Client: The target is a bacterial aldoketomutase.

Target sequence: MANTLGQYCITVTDLERSVAFYRDVLGLLDLQRISIPGAEEAILGAADSDGRIQLAQRDDVPGPIDHGNALWKFYLYCDDVQAVYDAALAAGATSDMAPTPLEGWPVIAAFIRDPDGYSIEMLQRLQG

Starting minibinder: QRPTPADRAALRQMAEALETLARNAGRHGVSAEQFARILNYVARYGSPAYRRHAEARARIQRRATRIYRANGGGVAASMSPAERRRYRRQLQQQ

Modelled complex:
Amino acid sequence: MANTLGQYCITVTDLERSVAFYRDVLGLLDLQRISIPGAEEAILGAADSDGRIQLAQRDDVPGPIDHGNALWKFYLYCDDVQAVYDAALAAGATSDMAPTPLEGWPVIAAFIRDPDGYSIEMLQRLQG
Amino acid sequence: QRPTPADRAALRQMAEALETLARNAGRHGVSAEQFARILNYVARYGSPAYRRHAEARARIQRRATRIYRANGGGVAASMSPAERRRYRRQLQQQ
């Protein structure tokens, strides 16, 4: 029997700004809002997959986010990485790598930073 | 209401970014709803110059919307996949 992996939660400095970025720029759905003592949270994802990101604005972390060196990146699988990358840059995200075909893999990859500086690897499968 | 030279430069940069977005969004079939949501995000959270100058922002948004539509945006619902590929090809040759 197998357990299922749930979402990972990241700390954000402005919940509504981050929800709007992941929803309106990256195209995820705002699936659930949660309010607990000391934090306001949102869970985003797609309707037809299990992948979820959870965003938490914590009272004890007003910002800026200390990223350390352990959590490297998150993945976003895209139907059209160029369109999502262009939207992210127009929205003020920074680019670490423009959409580039990866040698040995049937994908195009790009890297951007979200509003709090989290690295997102965006992947598009080329065989569509 | 008068943009400074620095604000004018920032507005030009935003206009160029949104025009690039609009061309790609049109060519790649981004829905009109999604395109509008992106424009709204940029209006709310974009550069300070873009947020400050409502008239310039409106002009930039109208131009970006025209470019989006000129590149096939919002048209996919009425075209077959083959028709859409031909249409996008024709636009790219202009």
């Amino acid at each position: 029997m197998a357990n299922t992996l749930g979402q990972y939660c990241i700390t954000v400095t402005d919940l509504e700004r981050s929800v709007a970025f992941y929803r309106d720029v990256l195209g995820l759905l705002d699936l659930q809002r949660i309010s607990i003592p000391g934090a306001e949270e949102a869970i985003l994802g797609a309707a037809d997959s299990d992948g979820r990101i959870q965003l938490a604005q914590r009272d004890d972390v007003p910002g800026p986010i200390d990223h350390g060196n352990a959590l490297w990146k998150f993945y976003l699988y895209c139907d059209d990485v160029q369109a999502v990358y262009d939207a992210a840059l127009a929205a003020g995200a920074t680019s670490d790598m423009a959409p580039t075909p990866l040698e040995g893999w049937p994908v195009i990859a790009a890297f951007i930073r979200d509003p709090d500086g989290y690295s997102i690897e965006m992947l598009q499968r080329l065989q569509g | 209401q008068r943009p400074t030279p620095a604000d004018r430069a920032a507005l030009r940069q935003m206009a160029e970014a949104l025009e690039t977005l609009a061309r790609n969004a049109g060519r790649h079939g981004v829905s009109a709803e999604q395109f509008a949501r992106i424009l709204n995000y940029v209006a709310r959270y974009g550069s300070p110059a873009y947020r400050r100058h409502a008239e310039a922002r409106a002009r930039i948004q109208r131009r970006a919307t025209r470019i989006y539509r000129a590149n096939g945006g919002g048209v996919a619902a009425s075209m077959s996949p083959a028709e859409r590929r031909r249409y996008r090809r024709q636009l790219q040759q202009q």

Consultant: All structures and effects discussed here are a model's predictions, plausible but not verified by experiment.

Client: What does p.Met14Phe/p.Tyr45Gln do to the binder?

Consultant: It comes out far behind the starting design in the prediction. Binder Tyr45, on helix 2, originally rests against target Arg17 and Ala20, while Met14, on helix 1, only grazes target Ala90. The mutant has no reliable placement on the target. Losing the tyrosine ring may be the cause, but the two changes cannot be separated.

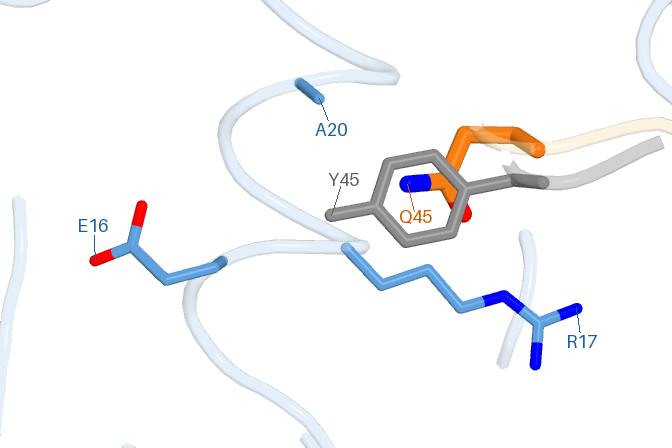
The p.Tyr45Gln change is overlaid on the starting pose near target Glu16, Arg17 and Ala20, with the old side chain gray, the new one orange and target residues blue. Dashes in these pictures mark polar contacts in a single prediction; the text counts only contacts that most of the models share.

Client: How about p.Val42Phe/p.Tyr45Met?

Consultant: This pair is predicted to impair binding severely. Binder Val42 normally touches target Ala91, and the mutant finds no convincing fit. Phenylalanine may be too large there, or flexible methionine may be a poor substitute for the Tyr45 ring.

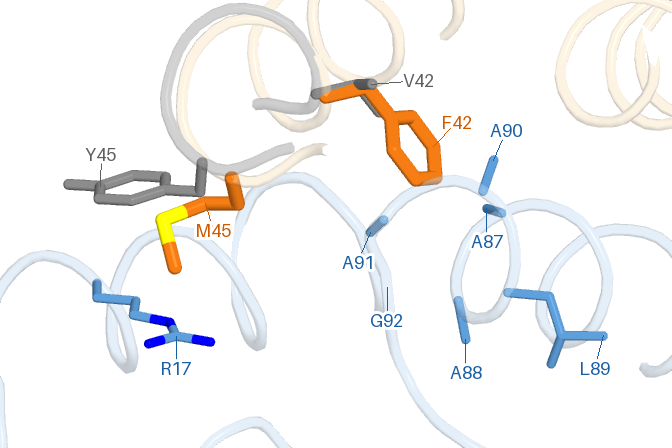
An overlay on the starting pose shows p.Val42Phe/p.Tyr45Met with target Arg17 and Ala87 through Gly92.

Client: And p.Arg37His/p.Tyr41Asp?

Consultant: The prediction puts it far behind. In the starting design, binder Arg37 forms a salt bridge with target Asp24, and Tyr41 covers target Ala20, Phe21, Val25 and Ala91. The mutant's position is uncertain. Histidine probably gives up the salt bridge, while aspartate brings a charge to a nonpolar patch, and either could be costly.

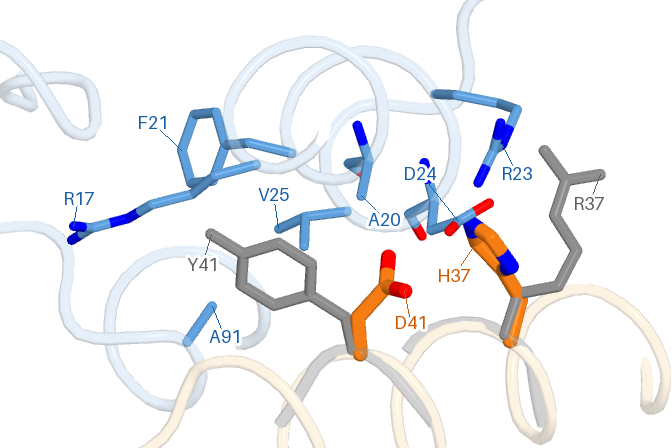
Here p.Arg37His/p.Tyr41Asp is laid onto the starting pose beside target Ala20, Phe21, Arg23, Asp24, Val25 and Ala91.

Client: What happens with p.Leu18Val/p.Tyr41Arg?

Consultant: Predicted binding is greatly impaired, and no dependable complex emerges. Binder Leu18 only brushes target Ala90, so suspicion falls mainly on putting charged arginine where Tyr41 covers hydrophobic surface. That remains an inference, since both residues change together.

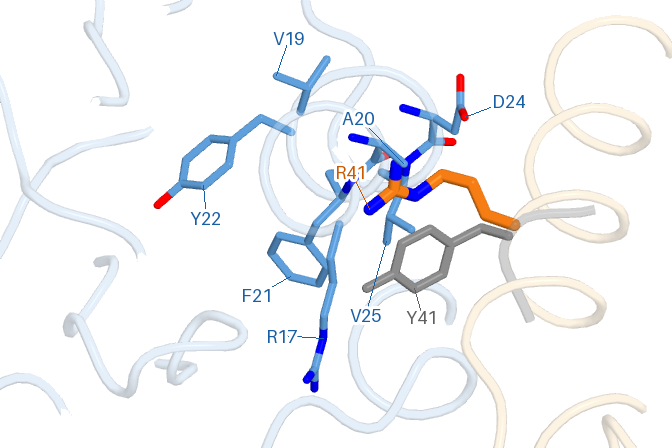
Target Ala20, Phe21, Asp24 and Val25 accompany p.Tyr41Arg, superimposed on the starting pose.

Client: What about p.His28Leu alone?

Consultant: It falls far behind in the prediction. Binder His28, on helix 1, lies against target Asp80 and hydrogen-bonds to it. With leucine, the binder cannot be placed with confidence. Leucine's side chain cannot make that bond, which suggests that this acidic loop residue needs a polar partner.

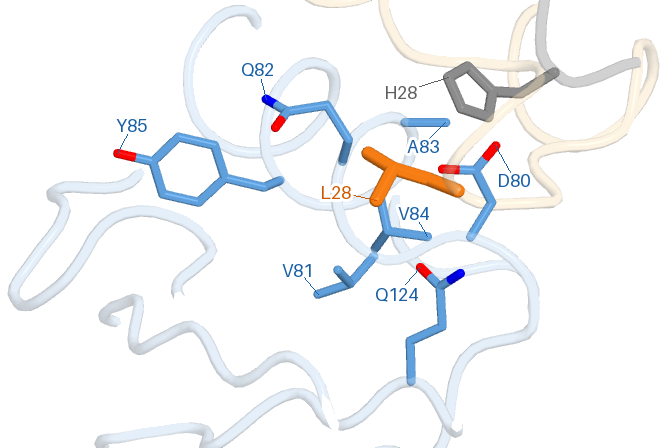
The starting pose is overlaid with p.His28Leu near target Asp80, Gln82 and Ala83.

Client: How does p.Met14Gln/p.Leu21Phe fare?

Consultant: It comes out far ahead in the prediction and becomes the working design. Where methionine hardly reached the target, binder Gln14 hydrogen-bonds to the backbone of target Ala90. Binder Phe21 keeps leucine's contacts with target Asp86 and Ala87 but gives up Ala90, against which binder Leu18 now settles. Glutamine's amide offers a way to engage an alanine, whose side chain has no polar group, though this mutant cannot show which change deserves the credit.

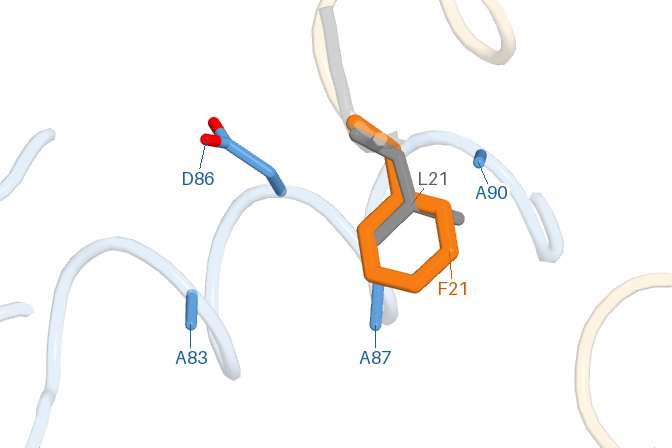
A close-up shows p.Leu21Phe with target Ala83, Asp86, Ala87 and Ala90.

Client: What does p.Ala17Leu do on that background?

Consultant: It is predicted to improve binding, and it is carried forward. Binder Ala17 touches only target Ala90, whereas leucine also reaches target Leu89. The longer side chain probably helps by burying more hydrophobic surface between the two helices.

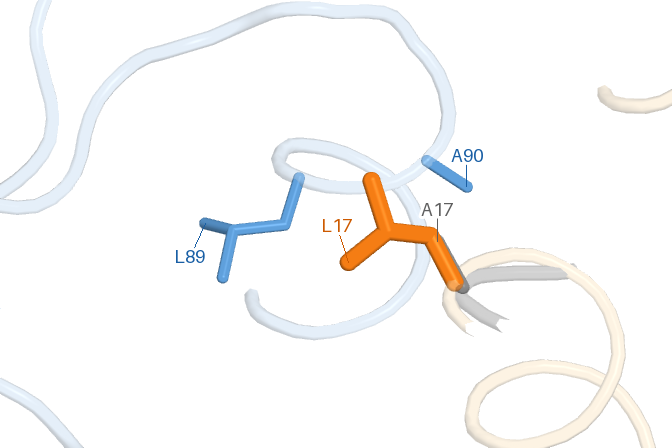
Target Leu89 and Ala90 are drawn beside p.Ala17Leu.

Client: And p.Thr65Ile?

Consultant: The prediction is essentially level, so the working design keeps threonine. Binder position 65 lies on helix 4, and neither side chain makes lasting contact with the target, which likely explains the indifference.

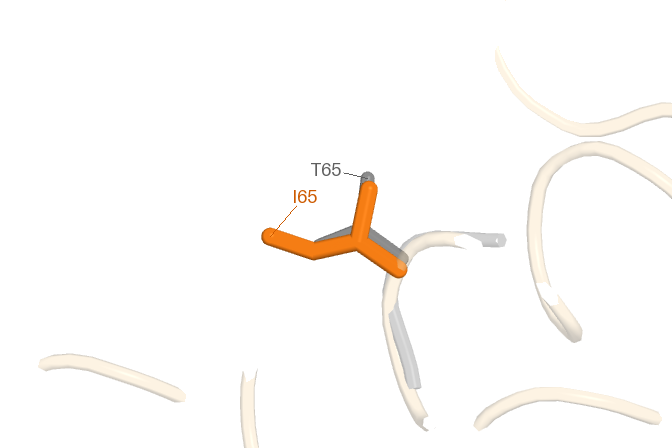
The p.Thr65Ile change appears with no target residue near enough to draw.

Client: What if leucine returns to the binder, with p.Phe21Leu?

Consultant: Predicted binding stays about the same, and binder Phe21 remains. Leucine touches target Asp86 and Ala87 as the ring does and adds Ala90, while binder Tyr45 loses target Ala20. An aromatic ring therefore seems optional here. That points toward Gln14 as the source of the earlier gain, although Leu17 is now present and clouds the comparison.

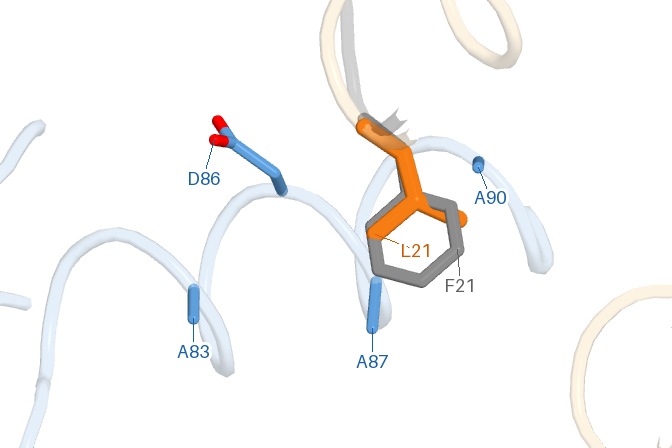
This view shows p.Phe21Leu beside target Ala83, Asp86, Ala87 and Ala90.

Client: Where does p.Gln14Ile/p.Phe21Val land?

Consultant: Far behind the working design in the prediction, with no trustworthy bound arrangement. Isoleucine cannot reproduce the hydrogen bond from binder Gln14 to the backbone of target Ala90, and valine may be too short to reach target Asp86 and Ala87. Both also branch close to the backbone, which helices tend to dislike. Their separate shares are unknown.

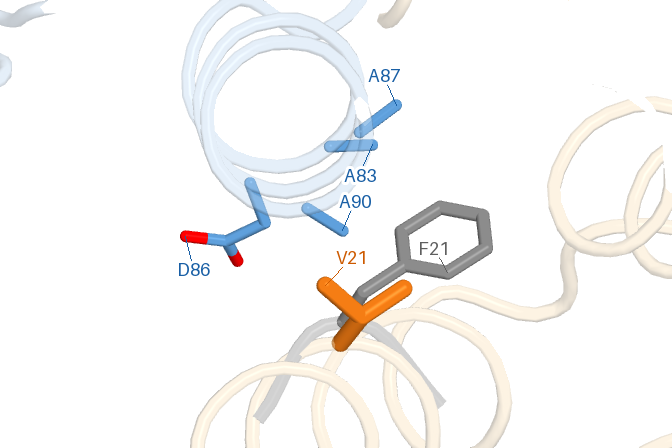
Laid onto the working design's pose, p.Phe21Val is shown with target Ala83, Asp86, Ala87 and Ala90.

Client: What about p.His28Arg/p.Val42Thr?

Consultant: It roughly ties in the prediction, and neither change is kept. Binder Arg28 replaces histidine's hydrogen bond to target Asp80 with a salt bridge and retains the working design's contact with target Gln82. Thr42, similar in shape to valine, still meets target Ala91. Elsewhere, target Ala90 loses binder Leu17 and Leu18 but gains binder Phe21, and binder Ile38 picks up target Val25. These shifts may offset one another, and the result fits the idea that Asp80 wants a hydrogen-bond donor.

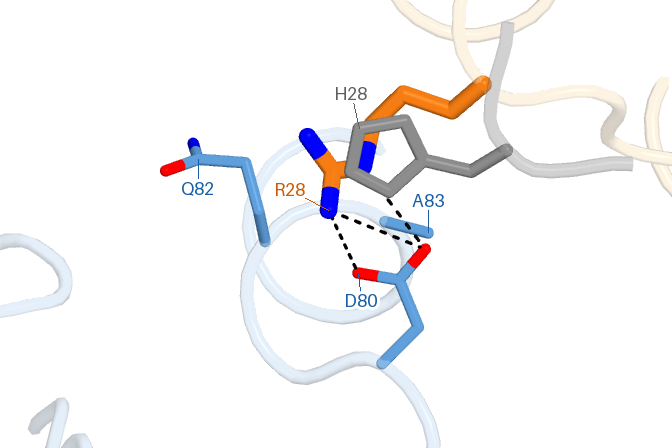
Target Asp80, Gln82 and Ala83 are shown around p.His28Arg.

Client: How does p.Phe21Asp compare?

Consultant: It is predicted to impair binding sharply. The binder's ring had been lying on target Asp86 and Ala87, and with aspartate there is no clear docking position. The new carboxylate would probably repel Asp86 while removing the nonpolar cover that phenylalanine and leucine both provide.

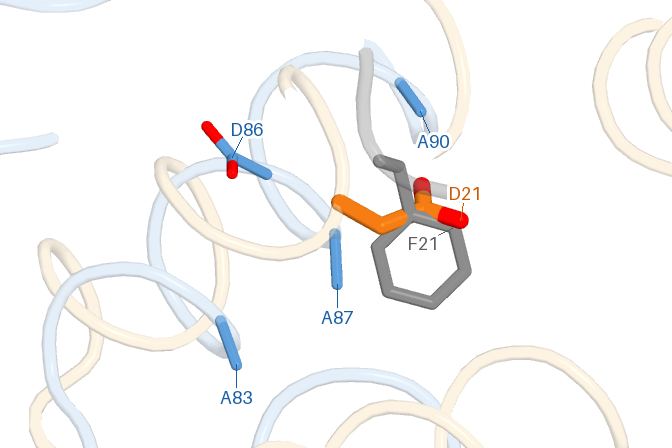
An overlay on the working design's pose shows p.Phe21Asp with target Ala83, Asp86, Ala87 and Ala90.

Client: And p.Ile38Lys?

Consultant: That mutant ends up far behind in the prediction. Binder Ile38, on helix 2, sits against target Ala87, and the lysine version has no well-defined complex. An alanine methyl group offers nothing to compensate a charge, so burying lysine there is a likely penalty.

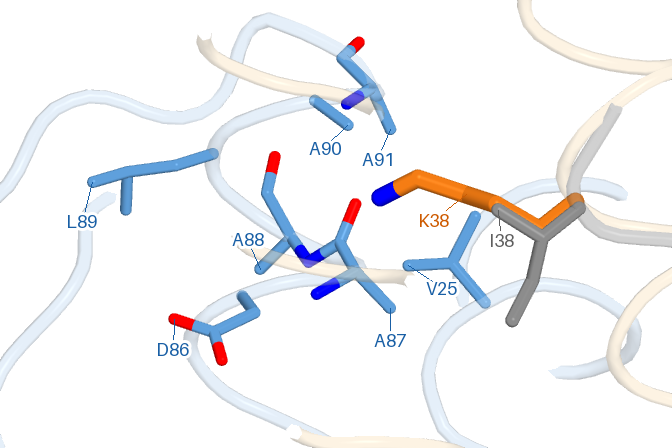
The p.Ile38Lys change is superimposed on the working design's pose near target Val25 and Asp86 through Ala91.

Client: What is the effect of p.Tyr45His?

Consultant: It is predicted to impair binding, so tyrosine stays. Binder His45 still leans on target Arg17 but no longer reaches Ala20. The smaller, more polar ring seems to do only part of tyrosine's job along this target helix.

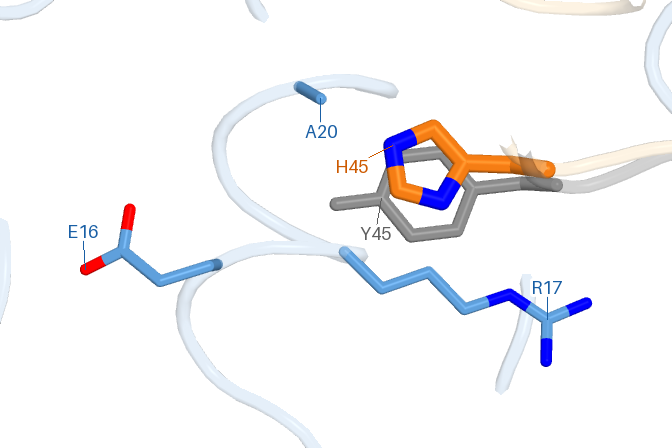
A close-up of p.Tyr45His includes target Glu16, Arg17 and Ala20.

Client: How about p.Tyr41Trp?

Consultant: The prediction places it a long way behind. Binder Tyr41 fits among target Ala20, Phe21, Val25 and Ala91, whereas the tryptophan mutant cannot be positioned reliably. Being aromatic is apparently not enough, and the larger double ring may not fit where these target helices meet.

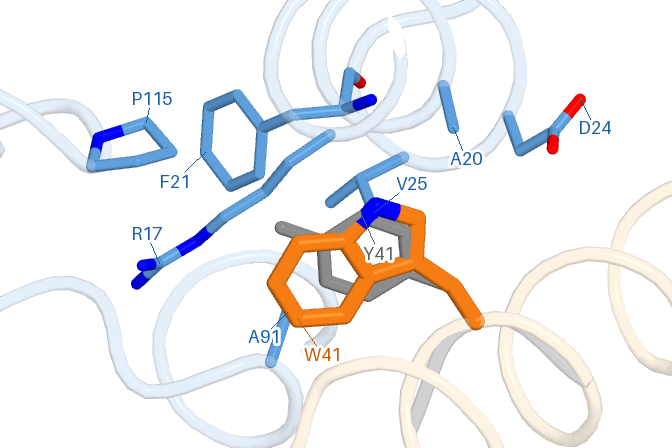
Target Ala20, Phe21, Val25, Ala91 and Pro115 are drawn with p.Tyr41Trp.

Client: And p.Tyr41Glu at the same position?

Consultant: Binding is expected to be heavily impaired, and the model gives no credible complex. Glutamate takes away the binder's ring and would put a negative charge on a hydrophobic patch, close to target Asp24. Both the cost of shedding water and charge repulsion could contribute.

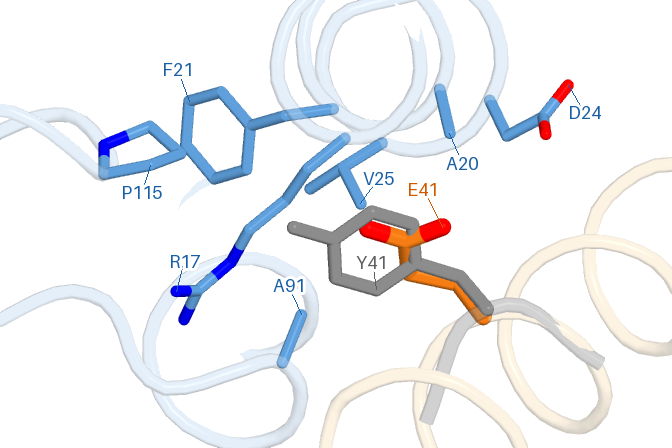
Here p.Tyr41Glu appears among target Ala20, Phe21, Asp24, Val25 and Ala91.

Client: What does p.Tyr41Leu give?

Consultant: It comes out behind in the prediction, though by less than tryptophan or glutamate. Binder Leu41 holds on to target Ala20 and Ala91 but loses target Phe21 and Val25. Its neighbours adjust: binder Ile38 gains target Asp24 and Val25, Val42 gains target Ala90, and Tyr45 loses target Ala20. Leucine seems to have suitable chemistry but too little reach to fill the patch.

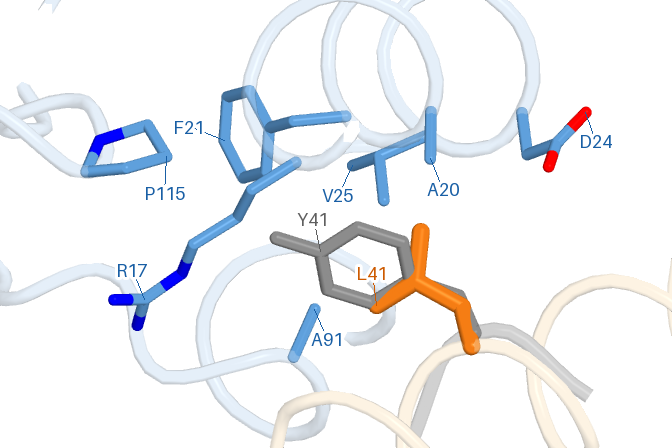
This view places p.Tyr41Leu beside target Ala20, Phe21, Val25 and Ala91.

Client: What happens with p.Ile38Val?

Consultant: This mutant comes out ahead in the prediction, and Val38 joins the working design. Valine rests on target Ala87 just as isoleucine does, so the contacts do not explain the gain. A slightly smaller nonpolar side chain might let the helices sit together more comfortably.

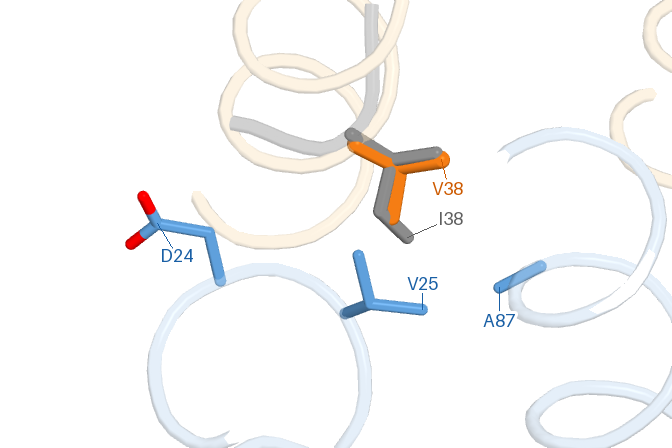
The p.Ile38Val change is shown with target Asp24, Val25 and Ala87.

Client: How does p.Tyr45Lys fare?

Consultant: It is predicted to impair binding greatly and is not kept. Binder Lys45 has no stable contact where tyrosine lay on target Arg17 and Ala20, perhaps because Arg17 repels it. Binder Tyr41 now touches target Asp24, and binder Arg44 forms a salt bridge with that aspartate while approaching the like charge of target Arg23. These additions apparently cannot make up for the ring.

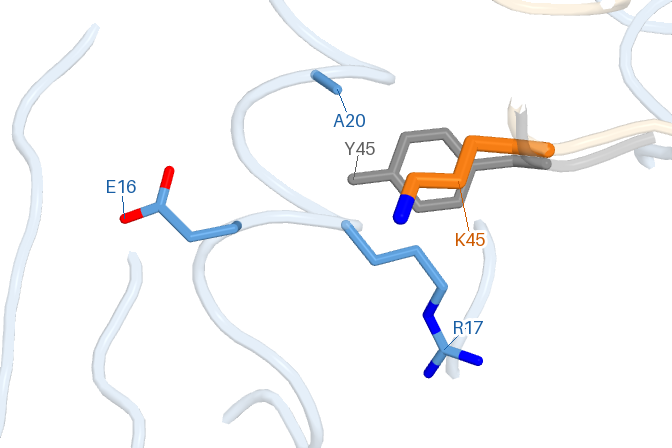
Target Glu16, Arg17 and Ala20 appear alongside p.Tyr45Lys.

Client: Which design is best overall?

Consultant: The one carrying p.Met14Gln/p.Ala17Leu/p.Leu21Phe/p.Ile38Val, which is far ahead of the start in the prediction and has a confidently modelled interface.

Its sequence: QRPTPADRAALRQQAELLETFARNAGRHGVSAEQFARVLNYVARYGSPAYRRHAEARARIQRRATRIYRANGGGVAASMSPAERRRYRRQLQQQ

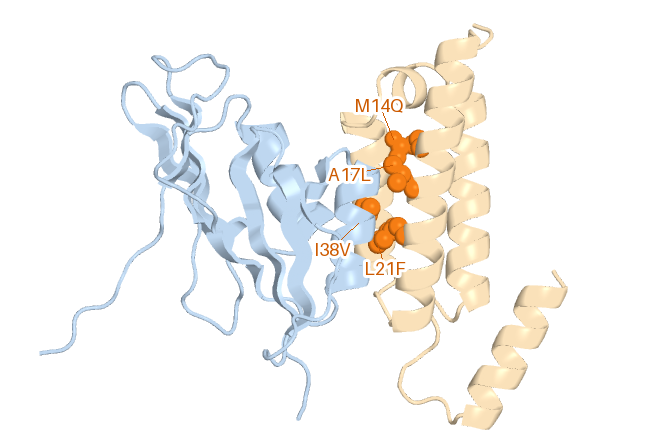
The whole final complex shows the target in pale blue and the binder in pale orange, with side chains that differ from the start as orange spheres.

Client: So what does this target want from a binder?

Consultant: The predictions favor two helices laying well-sized nonpolar side chains over an alanine-rich surface, with polar contacts around it. On binder helix 1, that means leucine at 17 for target Leu89 and Ala90, Leu18 beside Ala90, and phenylalanine or leucine at 21 over target Asp86 and Ala87. The favored design also has hydrogen bonds from Gln14 to the target's Ala90 backbone, Asn24 to target Asp86, and His28 to target Asp80. Arginine at 28 appears tolerable, at least alongside threonine at 42.

On binder helix 2, they favor tyrosine at 41 for target Ala20, Phe21, Val25 and Ala91, tyrosine at 45 for target Arg17 and Ala20, and compact valines at 38 and 42 against target Ala87 and Ala91. Binder Gln34 and Arg37 hold target Asp24 through its backbone and its charge, respectively, though neither is varied alone.

They argue against aspartate at 21, leucine at 28, lysine at 38, histidine or lysine at 45, and a charged, bulkier or shorter residue at 41. The paired changes that put valine at 21 or phenylalanine at 42 are also disfavored, with the blame unresolved within each pair.